Reading a binder interface on a bacterial AMP-binding enzyme domain

What is the target? It is an AMP-binding enzyme C-terminal domain-containing protein from Bacteria, and the chain used here may be only one domain of it. In this enzyme family, the small C-terminal domain typically closes over the active site. No binding has been measured for this document: every structure and every outcome is computed.

Target sequence: MIISGGENVYCAEVENALASHAEILDAAVYGRADEKWGEVPVAAVVLRPGSTLDLDALRTFLDAHLARFKQPKAVVVLDVLPRNAGGKVIKSILRDRDPGSC

Starting binder, a minibinder of 76 residues: QRFEIEYRNARDRRIYARQARRIMREIRRRHRGLRLVRAYVDFPESDGIAYLYLIFEDADGNELVYERRLRPRRRQ

Backbone model:
């Protein structure tokens, strides 16, 4: 759970919305510290080969699925998500490597 | 205009700059409406694999980041 601007954001809800996007093959959501919001959602995504992501188009897609405050403030396009032997995304690796800034 | 990619040192620049600049130009071309705010090459793990990071922002401050694996120069 992420608390953004005093509002609860559940990573699984955001991940499920992202997973329904035709160009996104894999998604994981984690929190990033933010001076304005306290914490914001960040989406790590793997895209279909050869695809790039249009932020405006993604926002339009997510508007049909999520309230605006739940939507990622940052999207990180990766080649692959880090997973343990059980197939679970290792979000601590994503957070530690987060290139982010506010 | 030109955007400078940050490297840890001159050796990494020698090895990766051509590939990193090509990838940066390709991705920038697809995102003309975004501002590229930072580009750098780093080794986030201890496995010796280099990655290019490109950080874009839109007018609202939303970020789009690309992490792209770089290949070491061929051993010809």
């Amino acid at each position: 759970m992420i608390i953004s601007g005093g509002e609860n954001v559940y990573c699984a809800e955001v991940e499920n919305a992202l997973a329904s996007h035709a160009e996104i093959l894999d998604a994981a959501v984690y929190g990033r510290a933010d001076e304005k919001w306290g914490e914001v959602p960040v989406a790590a995504v793997v895209l279909r080969p050869g695809s790039t992501l249009d932020l405006d188009a993604l926002r339009t897609f997510l508007d049909a699925h999520l309230a605006r405050f739940k939507q990622p403030k940052a999207v990180v396009v990766l080649d692959v998500l880090p997973r343990n032997a059980g197939g679970k995304v290792i979000k601590s690796i994503l957070r530690d490597r987060d290139p982010g800034s506010c | 205009q030109r955007f400078e990619i940050e490297y840890r040192n001159a050796r990494d620049r020698r090895i990766y700059a051509r590939q990193a600049r090509r990838i940066m130009r390709e991705i920038r071309r697809r995102h003309r409406g975004l501002r590229l705010v930072r580009a750098y090459v780093d080794f986030p793990e201890s496995d010796g694999i280099a990655y290019l990071y490109l950080i874009f922002e839109d007018a609202d401050g939303n970020e789009l980041v690309y992490e792209r694996r770089l290949r070491p120069r061929r051993r010809q």

Where does the binder sit? The heart of the site is the target's strand from A74 to L78, whose edge pairs with the binder's third strand. On one side lies a helix with L55, D56 and R59, preceded by the loop residues T52 and L53. On the other lies a helix with I93, D96 and R97, with P99 just beyond. The site is thus greasy in the middle, with charges of both signs around it.

Each round below makes one or two swaps in the working design, meaning the best binder so far. A swap is kept only if the prediction improves.

1. We begin on the binder's third strand, with N to R at position 62 and E to R at position 67. N62 only grazes the target's L55, R59 and K73. E67 pairs with V77 through its backbone, lies against L78 and forms a salt bridge with R97. Pick the right word for the double variant's binding: stronger or weaker?

Prediction: Stronger. R62 now bridges to D56, hydrogen-bonds to the backbone of L55 and lies along L55 and R59, despite the like charge of R59. R67 keeps its pairing and L78 but gives up the salt bridge. Gaining an opposite charge beside D56 probably helps, though the two swaps are not separated. Both join the working design.

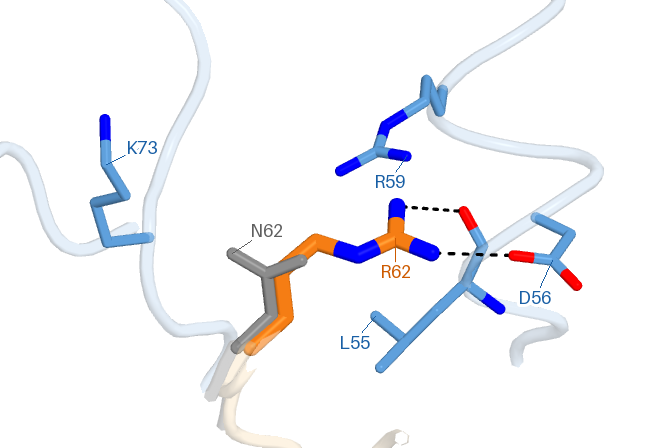
The N62R swap, with the old side chain in gray, the new one in orange and the target's L55, D56, R59 and K73 in blue. The close-ups each come from a single predicted structure, whose polar contacts are dashed; only those that persist from model to model count as bonds in the text.

2. Now a loop: G to R at position 33. G33 has no steady contact with the target. Does the variant hold on to the target more tightly?

Prediction: Seemingly not; its grip stays similar. R33 does reach D56 and forms a salt bridge. Since R62 already answers that charge, a second arginine may simply add little. The working design stays as it was.

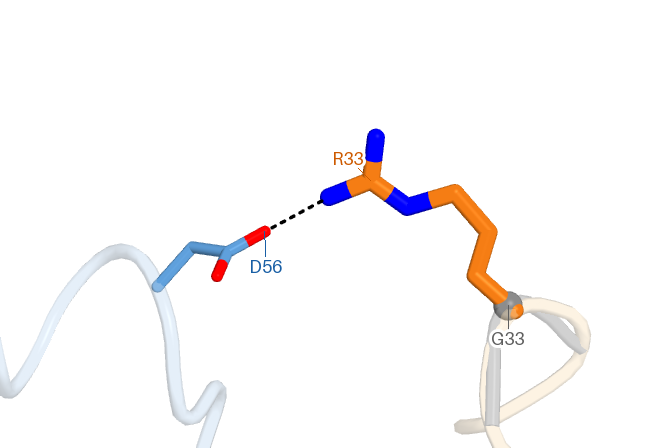
The G33R swap beside the target's D56.

3. Two acidic loop residues change together: E to V at position 45 and D to Y at position 60. E45 forms a salt bridge with the target's R97, and D60 forms one with R59. Is it true, as my colleague thinks, that this variant binds more poorly than the working design? I would value your opinion.

Prediction: Yes, your colleague is right, and by a wide margin. V45 still rests against R97, but Y60 merely comes near D56. Neither new side chain carries a charge, so both salt bridges vanish, which is a likely cost. How much each swap contributes is unknown, and the working design is unchanged.

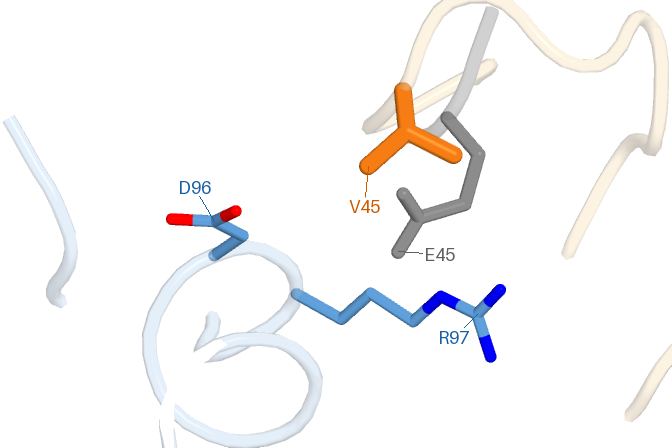
The E45V swap near the target's D96 and R97, with the old binder laid onto the new pose.

4. Back to position 62, with R to E alone. In the working design R62 bridges to D56, hydrogen-bonds to the backbone of L55 and lies over L55 and R59. Is the variant worse at binding the target than the working design?

Prediction: Yes, it is much worse. E62 keeps only glancing contact with L55, R59 and K73. The swap puts a negative charge where a positive one had met D56, so lost attraction is the likely reason. R62 stays.

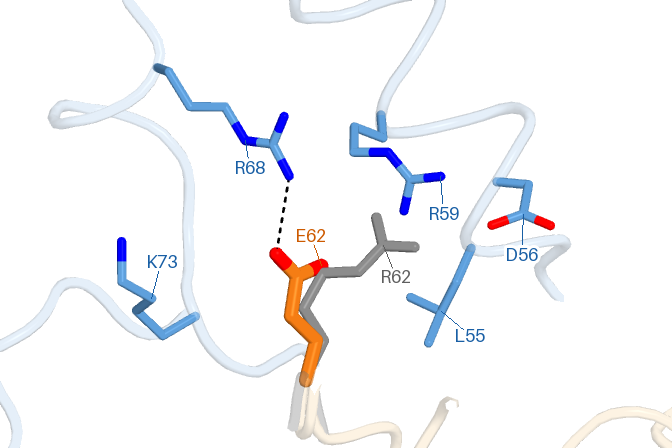
The R62E swap among the target's L55, D56, R59 and K73.

5. What of a small change in size, V to L at position 65? V65 sits mid-strand, pairing with V75 and V77 through its backbone while its side chain covers V76 and P99. Does the swap reduce the binder's affinity for the target?

Prediction: Yes, affinity seems to decrease. Yet L65 keeps every one of those contacts, and the only listed loss is the neighboring L64's contact with L53. The contacts explain little here; the extra bulk may fit less comfortably. V65 stays.

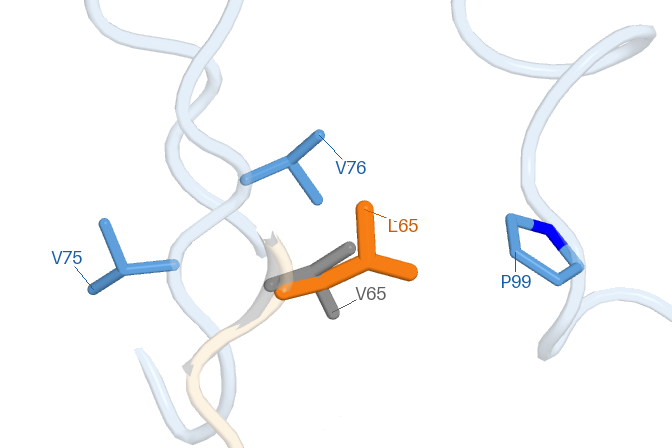
The V65L swap against the target's V75, V76 and P99.

6. Two swaps on the same strand: R to H at position 62 and Y to I at position 66. R62 has the D56 and L55 contacts already described. Y66 lies against T52 and V77, and its side chain hydrogen-bonds to the backbone of L53. Pick the right word for this variant's binding: stronger or weaker?

Prediction: Weaker, by a large step. H62 turns to R59 for a hydrogen bond and rests on K73, while I66 only skims V77. Isoleucine has no polar group to replace tyrosine's hydrogen bond, and the bridge to D56 is gone too. Either loss could matter; this round cannot divide the blame. Neither swap is kept.

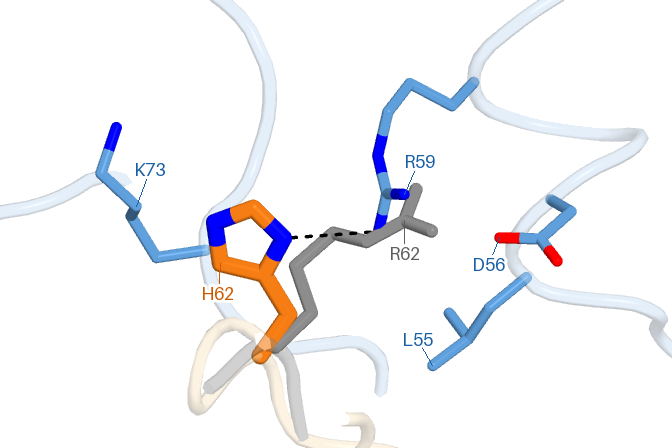
The R62H swap near the target's L55, D56, R59 and K73.

7. Next come E to D at position 45 and E to R at position 63. E45 bridges to R97. E63 bridges to the target's R32, pairs with K73 and V75 through its backbone and covers A74. Does the double variant hold on to the target more tightly?

Prediction: Seemingly not; its grip loosens badly. The model gives no placement firm enough to trust, so there are no new contacts to read. R63 would bring positive charge toward R32, a plausible problem, but the shorter D45 changed at the same time. The working design stands.

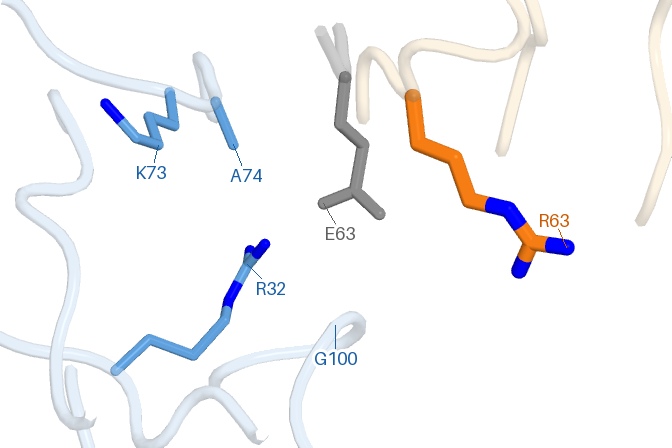
The E63R swap near the target's R32, K73 and A74.

8. How much does one greasy side chain matter? Try L to A at position 64. L64 nestles against the target's L53, L55 and V75. Is it true, as my colleague thinks, that the variant binds more poorly than the working design? I would value your opinion.

Prediction: Yes, your colleague is right; the drop is large. Again no reliable placement emerges. Alanine is much smaller than leucine, so it probably leaves this greasy patch poorly covered. L64 stays.

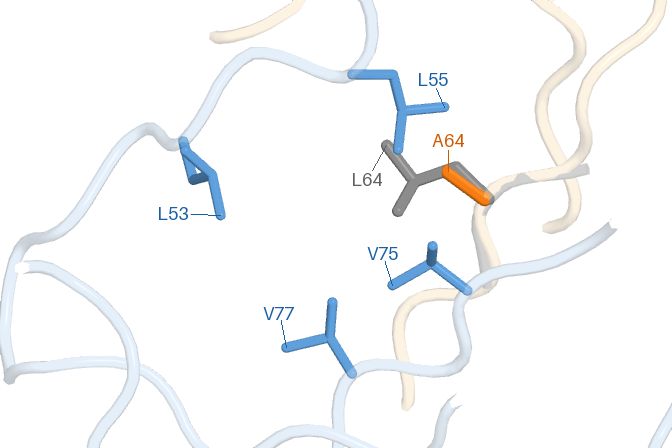
The L64A swap facing the target's L53, L55, V75 and V77.

9. Two more strand swaps: R to Q at position 62 and V to A at position 65. R62 holds D56 and L55; V65 pairs with V75 and V77 and covers V76 and P99. Is this variant worse at binding the target than the working design?

Prediction: Yes, it is far worse. Q62 now hydrogen-bonds to the backbone of P72, and A65 keeps its pairing and V76 but loses P99. One swap removes a charge and the other removes greasy surface. Both are plausible costs, with no way to rank them here. The working design is unchanged.

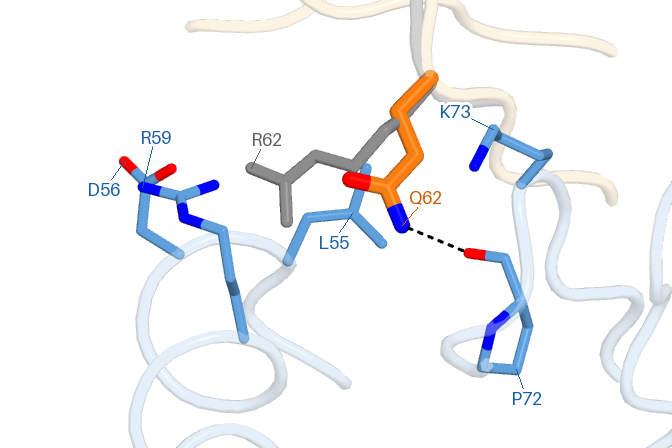
The R62Q swap near the target's L55, D56, R59, P72 and K73.

10. Position 45 alone this time, E to Q, nearly the same size but without the charge. E45 forms the salt bridge with R97. Does the swap reduce the binder's affinity for the target?

Prediction: Yes, affinity seems to decrease. Q45 still lies against R97, and the binder's Y53 and I55 even gain contacts with R97 and P99. The lost charge attraction is the likeliest reason, though L64 and Y66 also lose their touches on L53 and T52. E45 stays.

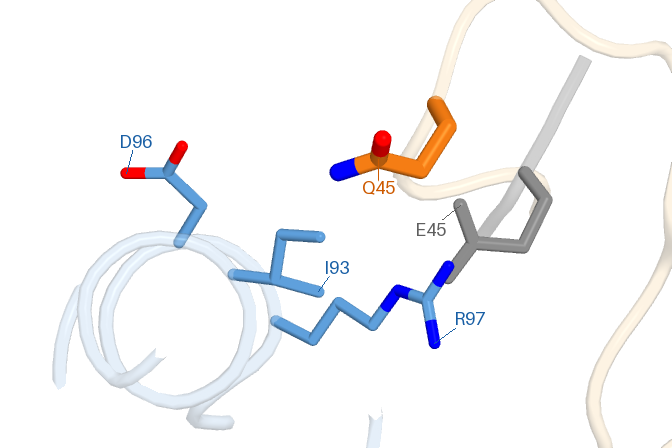
The E45Q swap near the target's I93, D96 and R97.

11. Now H to K at position 31 and Y to T at position 66. H31 rests on T52. Y66 covers T52 and V77 and hydrogen-bonds to the backbone of L53. Pick the right word for this variant's binding: stronger or weaker?

Prediction: Weaker, and strongly so. No trustworthy placement is found. Threonine is far smaller than tyrosine and lacks its ring, so lost coverage is a fair guess, but the swap at 31 may share the blame. Neither is carried forward.

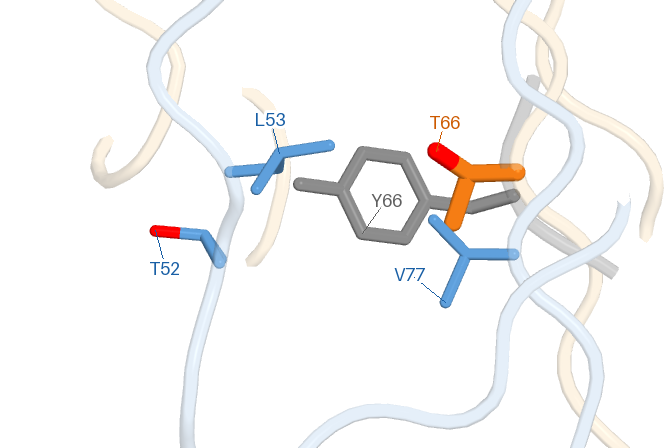
The Y66T swap near the target's T52, L53 and V77, with the variant laid onto the earlier design's pose.

12. Return to position 67, R to I. R67 pairs with V77 through its backbone and lies against L78. Does the variant hold on to the target more tightly?

Prediction: Seemingly yes. I67 keeps the pairing and now covers V76, L78 and part of R97. The binder's Y51 also gains a hydrogen bond to R97, although R30 loses its bond to the backbone of G50. A greasy side chain likely suits V76 and L78 better than a charged one. I67 joins the working design.

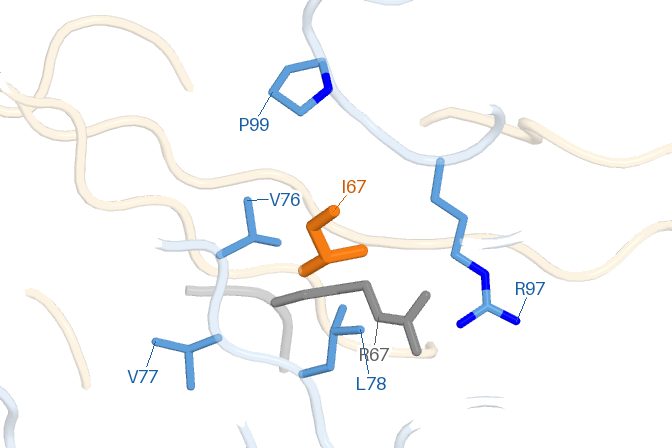
The R67I swap among the target's V76, V77, L78, R97 and P99.

13. Next door on strand 2, Y to E at position 51. Y51 lies against R97 and hydrogen-bonds to it. Is it true, as my colleague thinks, that the variant binds more poorly than the working design? I would value your opinion.

Prediction: Yes, your colleague is right. E51 does form a salt bridge with R97, but E45 and I67 lose their side-on contacts with that residue. The new charge pair probably does not repay the lost ring and its contact surface. Y51 stays.

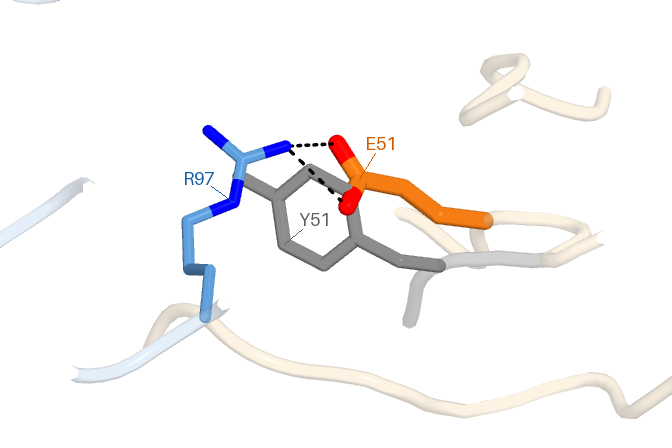
The Y51E swap beside the target's R97.

14. Two swaps facing the same helix: S to Y at position 46 and Y to R at position 51. S46 has no steady contact; Y51 holds R97 as before. Is this variant worse at binding the target than the working design?

Prediction: Yes, it is worse. Y46 finds I93 and D96, with a hydrogen bond to D96, while R51 sits near the like charge of R97. That repulsion may outweigh the new contacts, though the swaps came together. The working design stands.

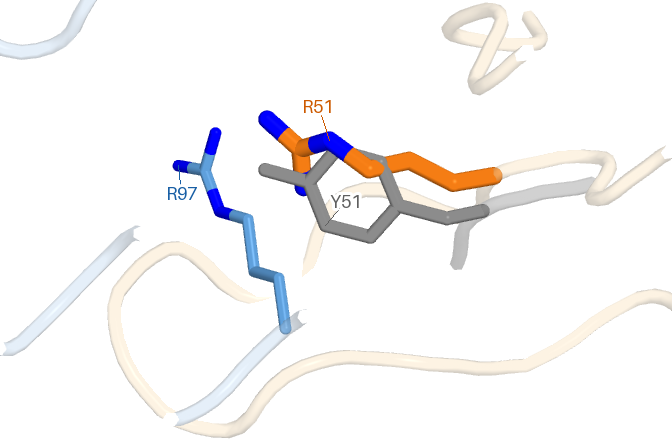
The Y51R swap beside the target's R97.

15. Can bigger rings fill the site? R to W at position 30 and L to F at position 64. R30 rests on T52, and L64 on L55 and V75. Does this pair reduce the binder's affinity for the target?

Prediction: Yes, affinity seems to decrease. W30 keeps T52, and F64 actually touches more: L53, L55, V75 and V77. But R62 loses its hydrogen bond to the backbone of L55, and D58 and E45 lose contacts too. The added bulk may disturb its neighbors; which swap does so is unclear. Neither is kept.

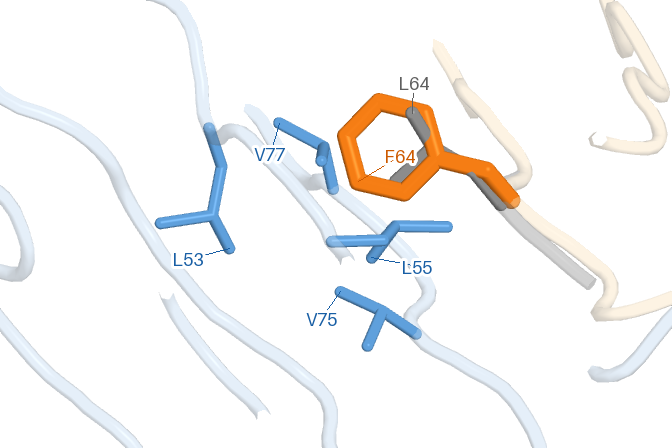
The L64F swap among the target's L53, L55, V75 and V77.

16. Position 30 alone, R to Q. R30 rests on T52. Pick the right word for the variant's binding: stronger or weaker?

Prediction: Neither; about equal. Q30 has only a faint contact with T52. R30 made just that one contact, so there was probably little to lose. The working design keeps R30.

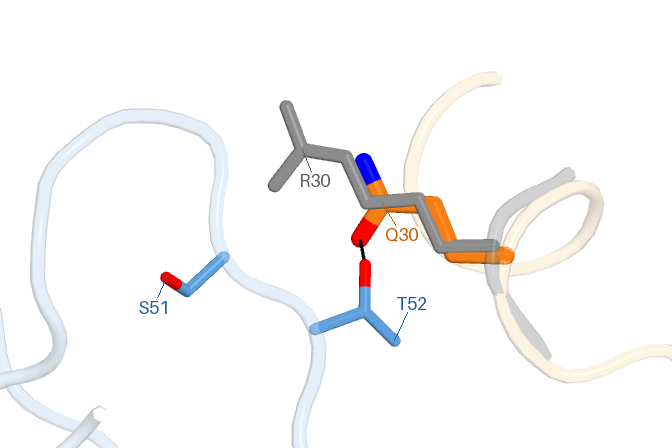
The R30Q swap near the target's S51 and T52.

17. Position 64 once more, L to R. L64 covers L55 and V75. Does the variant hold on to the target more tightly?

Prediction: Seemingly not; its grip loosens greatly. R64 still lies on L55 but leaves V75, and R62 loses its bridge to D56. A charged side chain is likely a poor match for this greasy patch. L64 stays.

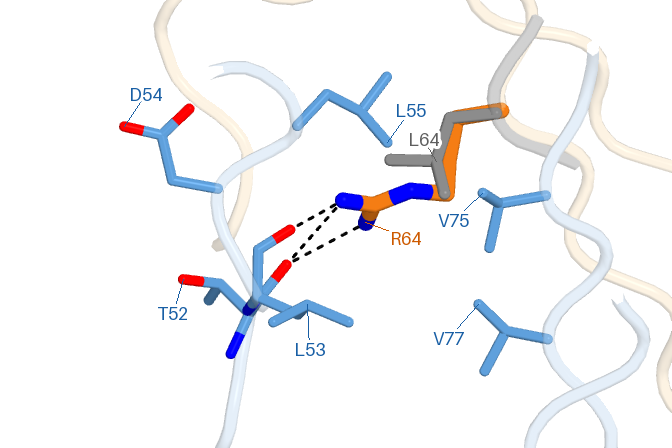
The L64R swap near the target's L53, L55, V75 and V77.

18. Two loop swaps: S to Y at position 46 and R to Y at position 71. Neither old residue has a steady contact with the target. Is it true, as my colleague thinks, that this variant binds more poorly than the working design? I would value your opinion.

Prediction: No, binding is comparable. Neither tyrosine finds a steady contact, which fits the flat result. The working design is unchanged.

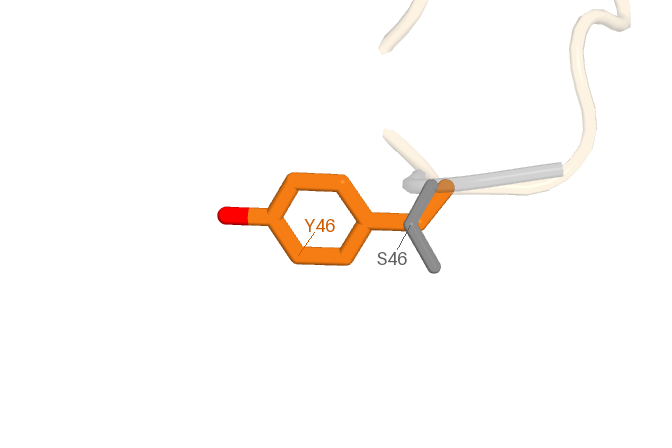
The S46Y swap, with no target residue close enough to be drawn.

19. Finally, near the tail, R to H at position 74. R74 has no steady contact with the target. Is the variant worse at binding than the working design?

Prediction: No, it is equivalent. H74 touches nothing steadily either, so the interface has little reason to change. R74 stays.

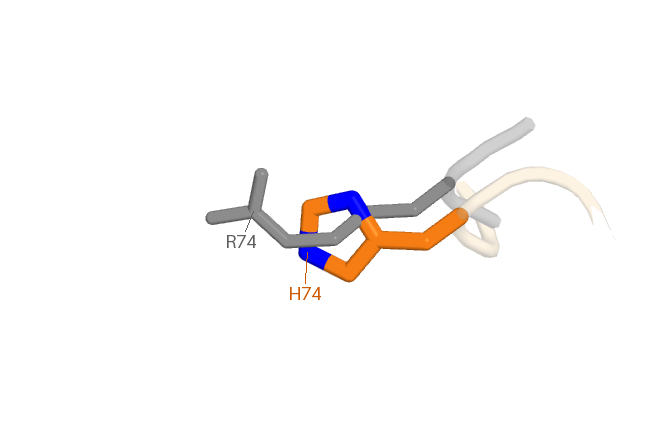
The R74H swap, with no target residue close enough to be drawn.

So the best design is the one from round 12. It carries R62 and I67 in place of the starting N62 and E67, and it is predicted to bind far better than the start.

Final design: QRFEIEYRNARDRRIYARQARRIMREIRRRHRGLRLVRAYVDFPESDGIAYLYLIFEDADGRELVYIRRLRPRRRQ

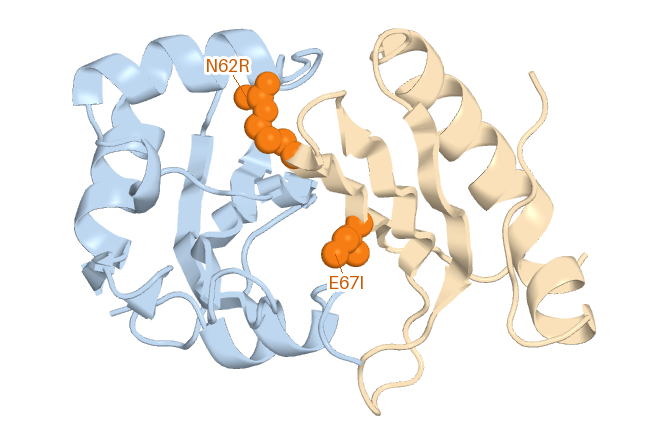
The whole final complex, with the target in pale blue, the binder in pale orange and the side chains that differ from the start as orange spheres.

What, then, does this target want from a binder? The predictions favor a strand that pairs with the target's V75 and V77 and shows it greasy side chains of the right size. At 64, leucine is favored: alanine and arginine each fail badly alone, and phenylalanine does worse in company. At 65, valine beats leucine, and alanine fares badly alongside another swap. At 67, isoleucine beats arginine against V76 and L78.

Around that core, charge should be matched. Arginine at 62 suits D56 and L55; glutamate there is far worse, and histidine and glutamine fail in pairs. Glutamate at 45 suits R97, since losing only its charge weakens predicted binding. Tyrosine at 51 also suits R97, better than glutamate does. Tyrosine at 66 and glutamate at 63 look valuable, but they were only changed alongside other residues, so that advice is tentative.

What should be avoided? Chiefly, charge or lost bulk at 64, and negative charge beside D56. Positive charge facing R97 or R32 is also suspect, though untested alone. Nor does a new contact guarantee a gain: the extra salt bridge from position 33 changes almost nothing, and the one from position 51 comes with a loss. Swaps at 30 and 74, and the pair at 46 and 71, leave predicted binding about level, so effort is better spent on the strand and its charged neighbors.